# Side-chain replacements in a minibinder against a Sphingomonadaceae head completion protein

The target is a head completion protein from Sphingomonadaceae, possibly a single domain of it.

Target sequence: MSGFITTPPAPASPADSSVSVDDWFPAIDVNDVRDKLRIGEGVVTHERLVGAIEGAIITALRHLHDWRSAWAASGADDLAAIDDVSIGGRKRSVVIWERIIRYYAAAEIADTHRDLVATDQANIRGENERLTADDYRRMAHNAVSDLLSIGADKPVPRNRVSLL

Starting binder sequence: SREFEEFFESKMRRLRELQELVERGEATEEQLERLRREFSEELLRALQEAKEAGDKEALAERLQAGAQFEAFLYSVRAEYERRRAQQ

This is the structural model for those sequences.
Amino acid sequence: MSGFITTPPAPASPADSSVSVDDWFPAIDVNDVRDKLRIGEGVVTHERLVGAIEGAIITALRHLHDWRSAWAASGADDLAAIDDVSIGGRKRSVVIWERIIRYYAAAEIADTHRDLVATDQANIRGENERLTADDYRRMAHNAVSDLLSIGADKPVPRNRVSLL
Amino acid sequence: SREFEEFFESKMRRLRELQELVERGEATEEQLERLRREFSEELLRALQEAKEAGDKEALAERLQAGAQFEAFLYSVRAEYERRRAQQ
């Protein structure tokens, strides 16, 4: 029975594939990213997706490293610990972190695989217009701002001065 | 805490000035990195001091200030990178 189910196409990504960062940020589930971005298995290989996720993490950490260091210095043991808000049984901070990585990874894929899908028909009419790399970066930037705002009970707008 | 408040106000003012330089296309990577480093180093020191003193109010206030600075710095850096990519 087992030998009968070993058919030719390798899975797009192995089960339980993840990309680790460190003990403070949660690892990124590769299959979750593939599922949420609806990346066809024949379009992006496992290795290319992992590379995009790794690039996304590097990009995100450029913006988050100092912020994370401040939270760690204050005694937070991990990303989940900084947030009291839960969404669907998961800490809001973790949900936002996963969105940041997903959107930066999508931007990497859009930039890197433009030539692989650059047929006349690949980018036509879809019912959902395909997002550009810049669209994904904008979405990632918004998510980074949301994450940075956790712990700011009274966020100060960029131009806010004392209102007294 | 007054020392920290003066530090925070000074760095926020410098960040607004840097934002204006970015909008004029006159900012440099070195200016962004120096401001980031100066703020980060002093914030970490100030957080450690509040934690060692057991001063939970100061700790919370300094975390909030840090989050505000980092959010603003992020928006300034994003605009800087966007303008560089358009050249």

All structures and changes in binding described here come from computation, not from measurement.

## Contacts with target S69, D66 and H141

Trial 1 makes the replacement L44→M in binder helix 2, and predicted affinity falls relative to the starting design. L44 rests against target S69, and methionine keeps that contact while reaching on to A73. The added reach may not repay the cost of ordering a more flexible side chain, but the contacts alone do not explain the decline. The starting design remains the running best.

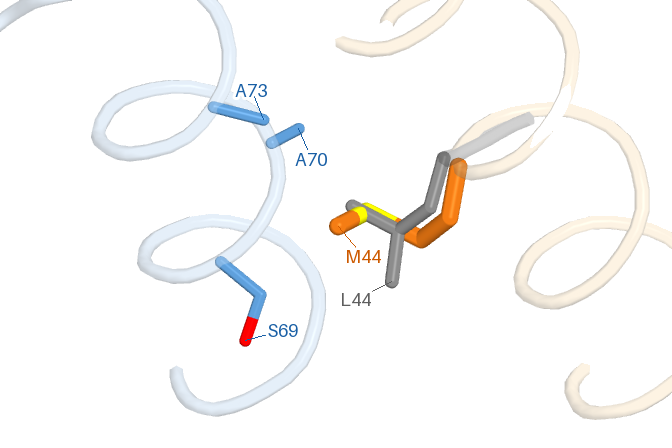
L44→M beside target S69, A70 and A73, with the old side chain in gray, the new one in orange and target residues in blue. In every panel, a dashed line is a polar contact in that particular model; the text goes by what most predictions agree on, which may be fewer bonds.

In trial 2, R36→N, also in helix 2, ranks far lower in the prediction. R36 lies against target D66 and forms a salt bridge with it, whereas the asparagine variant cannot be placed reliably on the target. Asparagine is much shorter and uncharged, so loss of the ion pair is the likely cause.

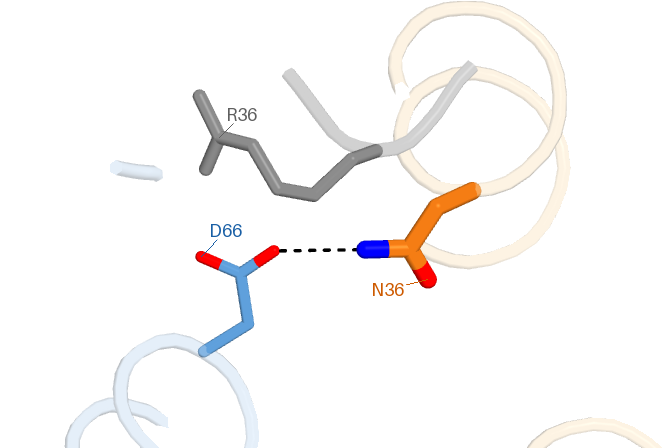
R36→N beside target D66.

With A78→V in binder helix 3, trial 3 comes out ahead in the prediction. Alanine only grazes target H141, while valine sits firmly against it. The two extra methyl groups probably fill space beside the histidine ring. Elsewhere, binder E61 gains a salt bridge with target R160, which may also contribute. This variant becomes the running best, and V78 is carried forward.

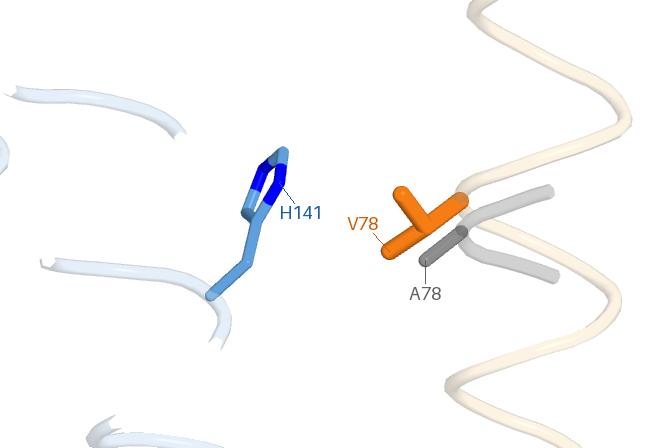
A78→V beside target H141.

## The target helix from D66 to S74

Trial 4 introduces L47→F in helix 2, which is expected to hurt binding severely. L47 contacts target A70, but with phenylalanine the model finds no dependable binding arrangement. An alanine on a helix offers a shallow surface that favors close approach, and a rigid aromatic ring may be too bulky to fit between the two proteins here.

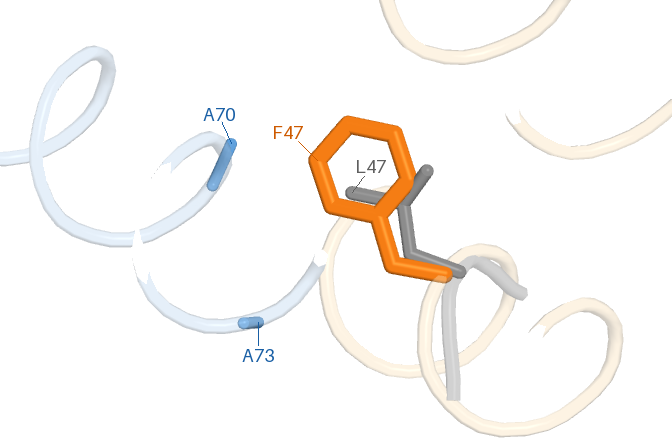
L47→F beside target A70 and A73.

Predicted affinity falls sharply with R36→H in trial 5. Histidine still touches target D66, but a hydrogen bond takes the place of the salt bridge. The binder shifts on the target, losing both the bridge from its E61 to target R160 and a hydrogen bond from its Q64 to the backbone of target K154. Histidine is shorter than arginine and mostly neutral at physiological pH. Together with the asparagine result, this suggests that position 36 needs reach and positive charge, not merely a polar group.

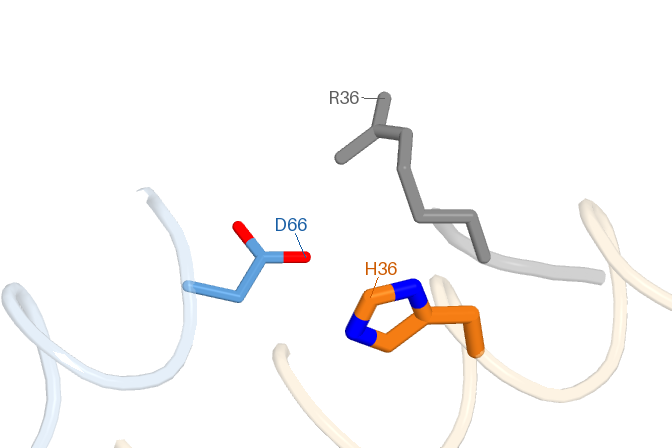
R36→H beside target D66.

Trial 6, L59→F in helix 3, comes out far behind in the prediction. Leucine lies against target S74, at the end of the target helix, and the phenylalanine variant has no trustworthy placement. As at position 47, the ring may crowd a closely fitted spot, although the uncertain structure cannot confirm a clash.

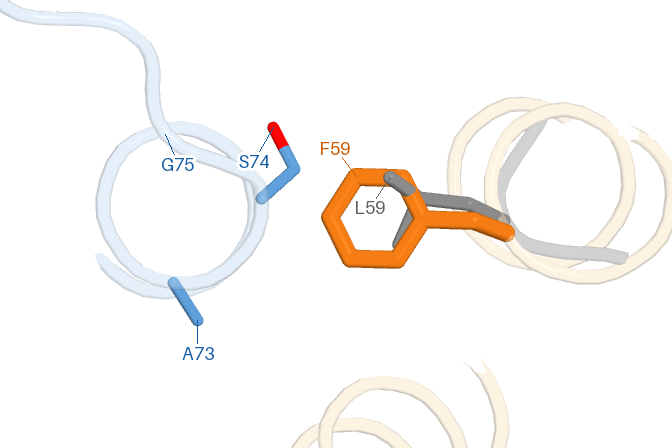
L59→F beside target A73, S74 and G75, with the variant laid onto the earlier design's pose.

## Binder helix 3 and the neighboring target helices and loop

In trial 7, A67→R in helix 3 is expected to hurt binding. A67 sits against G151 and A152 in a target loop, and arginine keeps these contacts while extending to target W71. The binder moves, so that its Y74 gains hydrogen bonds to target H141 and its E61 loses the salt bridge with target R160. A small side chain probably lets the helix lie close to the loop, and making room for a long, charged one appears to cost more than the new contacts return.

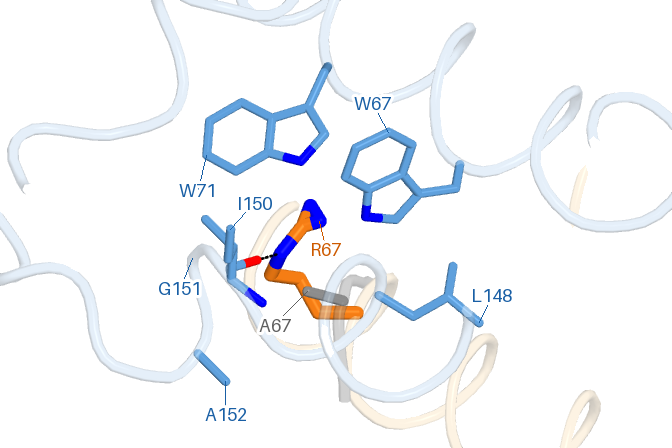
A67→R among target W67, W71, L148, I150, G151 and A152.

Trial 8 combines R36→A + R77→V, and predicted affinity falls steeply. In the running best, R36 pairs with target D66, while R77 in helix 3 only brushes target H63. With both replaced, the binder's position becomes uncertain. Removing the salt bridge could be enough to account for this, given the other results at position 36, but the effect of V77 cannot be separated.

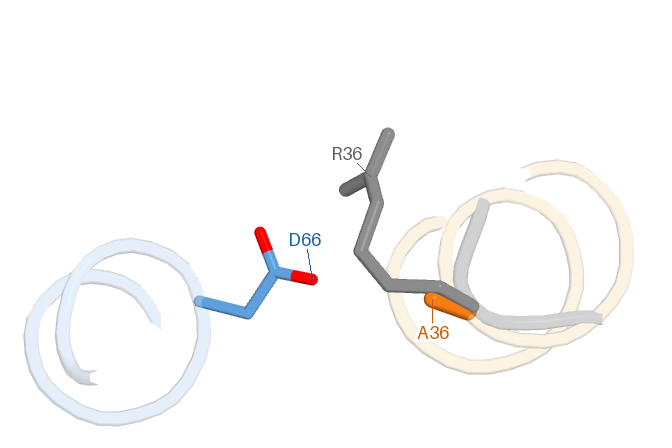
R36→A beside target D66, with the variant laid onto the earlier design's pose.

The prediction ranks L63→S, in trial 9, far lower than the running best. L63 projects from helix 3 onto target A70, W71 and S74, and the serine variant yields no convincing complex. Serine is too small and polar to cover the same patch, so the replacement probably removes an important piece of hydrophobic packing.

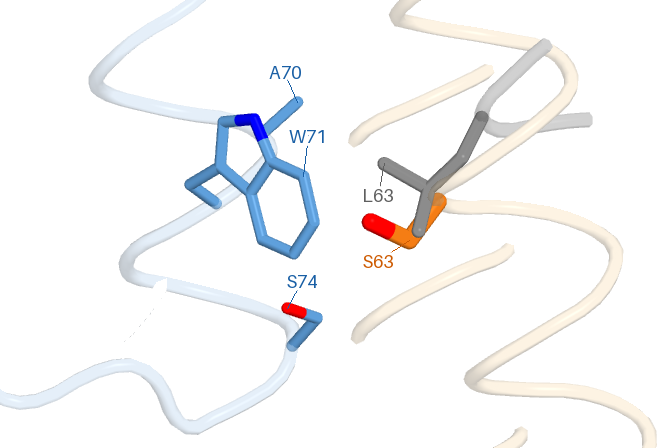
L63→S beside target A70, W71 and S74.

In trial 10, L59→I + Q64→R, both in helix 3, come out well behind, with a large drop in predicted affinity. Isoleucine retains only a glancing contact with target S74, where leucine fits snugly. Q64 hydrogen-bonds to the backbone of target A152 and K154, whereas arginine touches A152 and D153 without those bonds. The salt bridge between binder E61 and target R160 also disappears. Poorer fit at position 59 and lost backbone bonding at position 64 are both plausible causes, and this trial does not distinguish them.

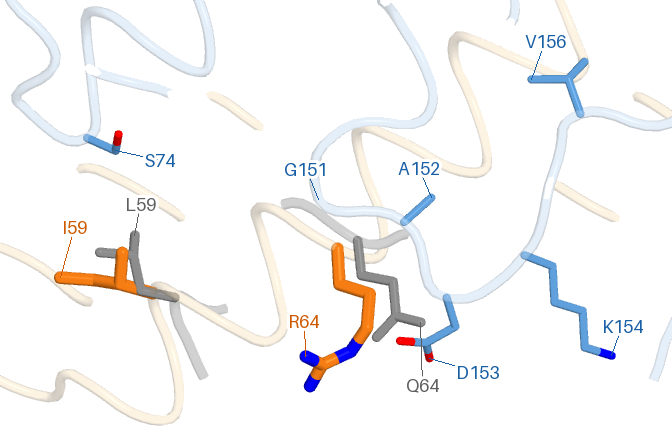
Q64→R + L59→I near target S74, G151, A152, D153, K154 and V156.

Trial 11 makes E70→S in helix 3 and leaves predicted affinity essentially unchanged. E70 places a negative charge near target D66, which should be unfavorable. Serine removes it, but makes only faint contact with target W67 and L148, and binder E61 again loses its bridge to target R160. Relief of the repulsion may be offset by these weak or lost interactions, or the repulsion may be minor to begin with. The running best keeps E70.

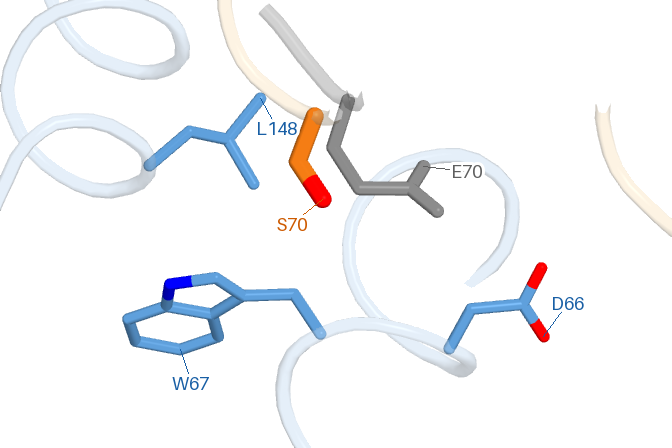
E70→S beside target D66, W67 and L148.

## The target surfaces around A73, H141 and R160

With L47→I + F72→L, trial 12 ranks higher in the prediction. In helix 2, L47 touches only target A70, whereas isoleucine spreads across A70, A73 and S74. Binder K51 also comes into contact with S74. Position 72, in helix 3, has no lasting contact with the target as either residue. The gain comes despite loss of the bridge from binder E61 to target R160 and of the bond from binder Q64 to the backbone of target K154.

Isoleucine is the same size as leucine but branches nearer the backbone, a shape that may suit this shallow surface better. An indirect effect of L72 on the binder's own packing is also possible, so neither replacement can take sole credit. Both are carried into the new running best.

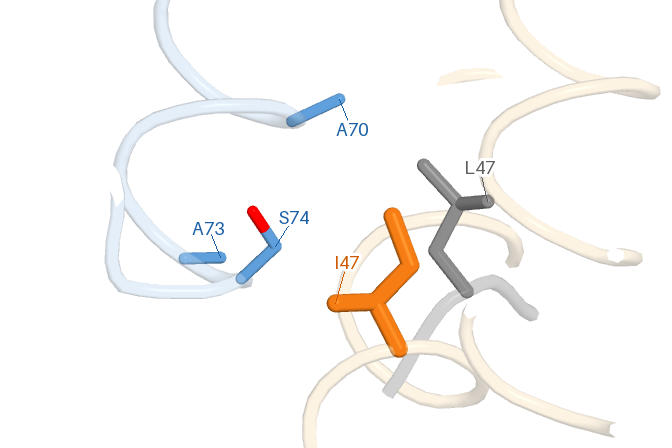
L47→I beside target A70, A73 and S74.

Predicted affinity rises in trial 13, with Y74→F in helix 3. Tyrosine contacts target H63, H141, V144, S145 and L148 and hydrogen-bonds to Y104 and H141. Phenylalanine gives up those bonds and the S145 contact but keeps the rest, while binder E70 settles against target W67. A hydroxyl must shed water to enter an interface, and here its hydrogen bonds may not repay that cost. The site appears to prefer a nonpolar side chain, and F74 joins the running best.

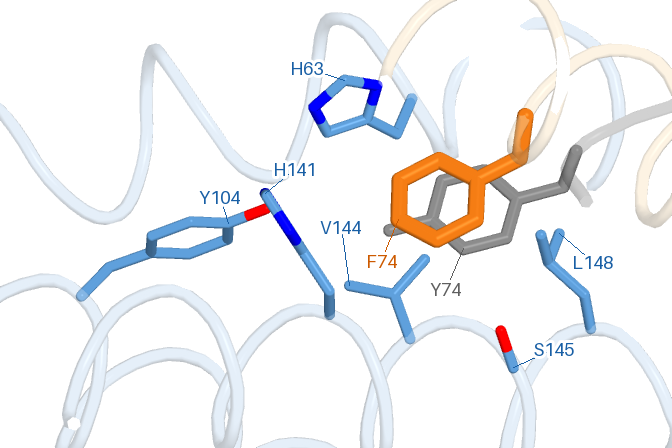
Y74→F among target H63, Y104, H141, V144, S145 and L148.

Trial 14 pairs S40→H + L44→M in helix 2 and comes out about level in the prediction. Histidine touches target D66, as serine does, and methionine extends the contact at S69 to A70 and A73. Binder K51 gains a hydrogen bond to the backbone of target A73, and binder Q64 reaches target V156. These additions bring no net predicted benefit. M44 alone was unfavorable in trial 1, but the rest of the binder has since changed, so a compensating effect of H40 cannot be assumed. Neither replacement is kept.

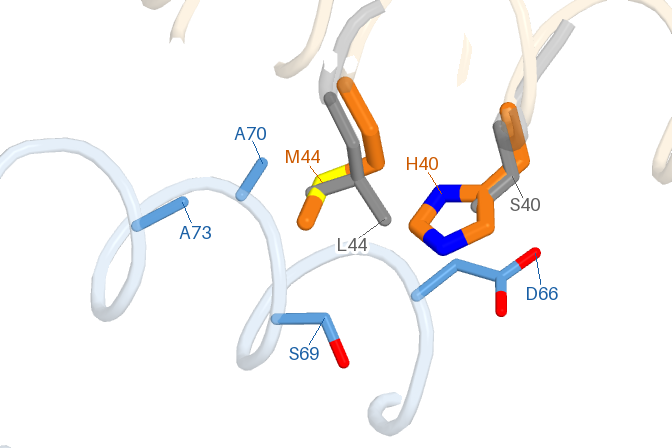
L44→M + S40→H beside target D66, S69, A70 and A73.

In trial 15, F74→V is expected neither to help nor to hurt. Valine keeps the contacts with target H63 and V144 but does not reach H141 or L148. Neighboring binder residues adjust: E70 trades target W67 for L148, and R77 forms a hydrogen bond with H63. These changes may make up for the smaller side chain. The result suggests that nonpolar character matters more at position 74 than an aromatic ring does. F74 stays in the running best.

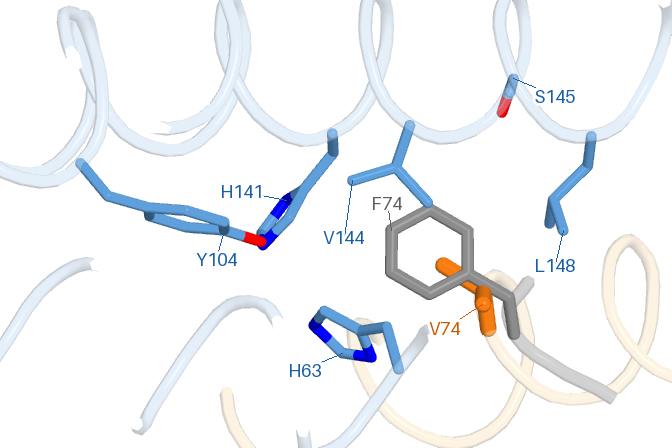
F74→V among target H63, Y104, H141, V144, S145 and L148.

Trial 16, E61→R in helix 3, ranks about even in the prediction. By this stage E61 has only a marginal contact with target R160, and arginine lies against V156 instead. That a charge reversal has so little effect suggests a peripheral position, consistent with the salt bridge coming and going in earlier trials. The replacement is not adopted.

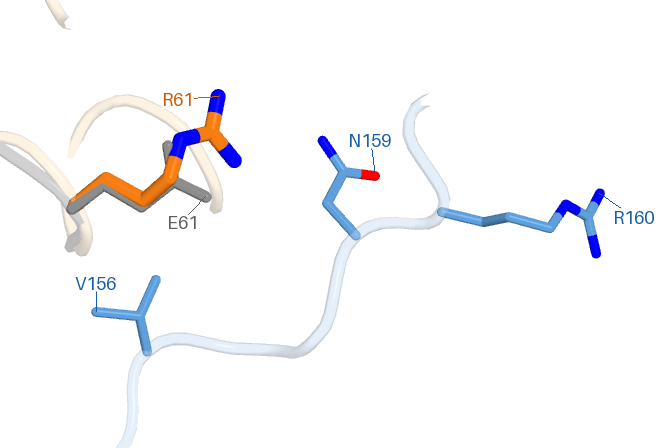
E61→R near target V156, N159 and R160.

## The interface as a whole

The best design overall is that of trial 13. It carries L47→I + F72→L + Y74→F + A78→V, ranks far higher than the starting design in the prediction, and has a confidently modelled interface.

Final binder sequence: SREFEEFFESKMRRLRELQELVERGEATEEQLERLRREFSEELLRAIQEAKEAGDKEALAERLQAGAQFEALLFSVRVEYERRRAQQ

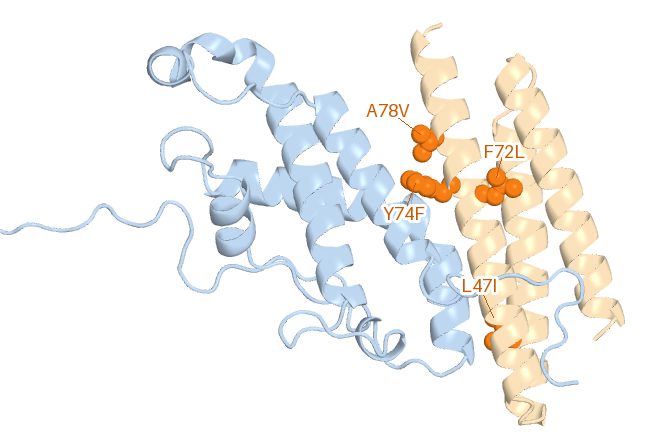
The whole final complex, with the target in pale blue, the binder in pale orange and the side chains that differ from the start as orange spheres.

The predictions favor a binder that pairs one charged anchor with closely fitted nonpolar side chains. The anchor is arginine at binder position 36, opposite target D66. Along target A70 to S74, they favor medium-sized aliphatic residues: leucine at 59 and 63, and isoleucine at 47, though the last was tested only together with L72. The patch formed by target H63, H141, V144 and L148 suits phenylalanine or valine at binder position 74, with valine at 78 against H141. Beside the target loop, the favored residues are a small alanine at 67 and, less certainly, a glutamine at 64 that can bond to the backbone.

The replacements to avoid, according to these predictions, are shorter, neutral residues at 36, phenylalanine at 47 or 59, a small polar residue at 63, arginine at 67 and tyrosine at 74. Methionine at 44 offers no predicted advantage over leucine, and changing the charge at 61 or 70 makes little difference. Added contacts or hydrogen bonds do not by themselves raise predicted affinity, which appears to depend more on matching each side chain's size, shape and polarity to its site.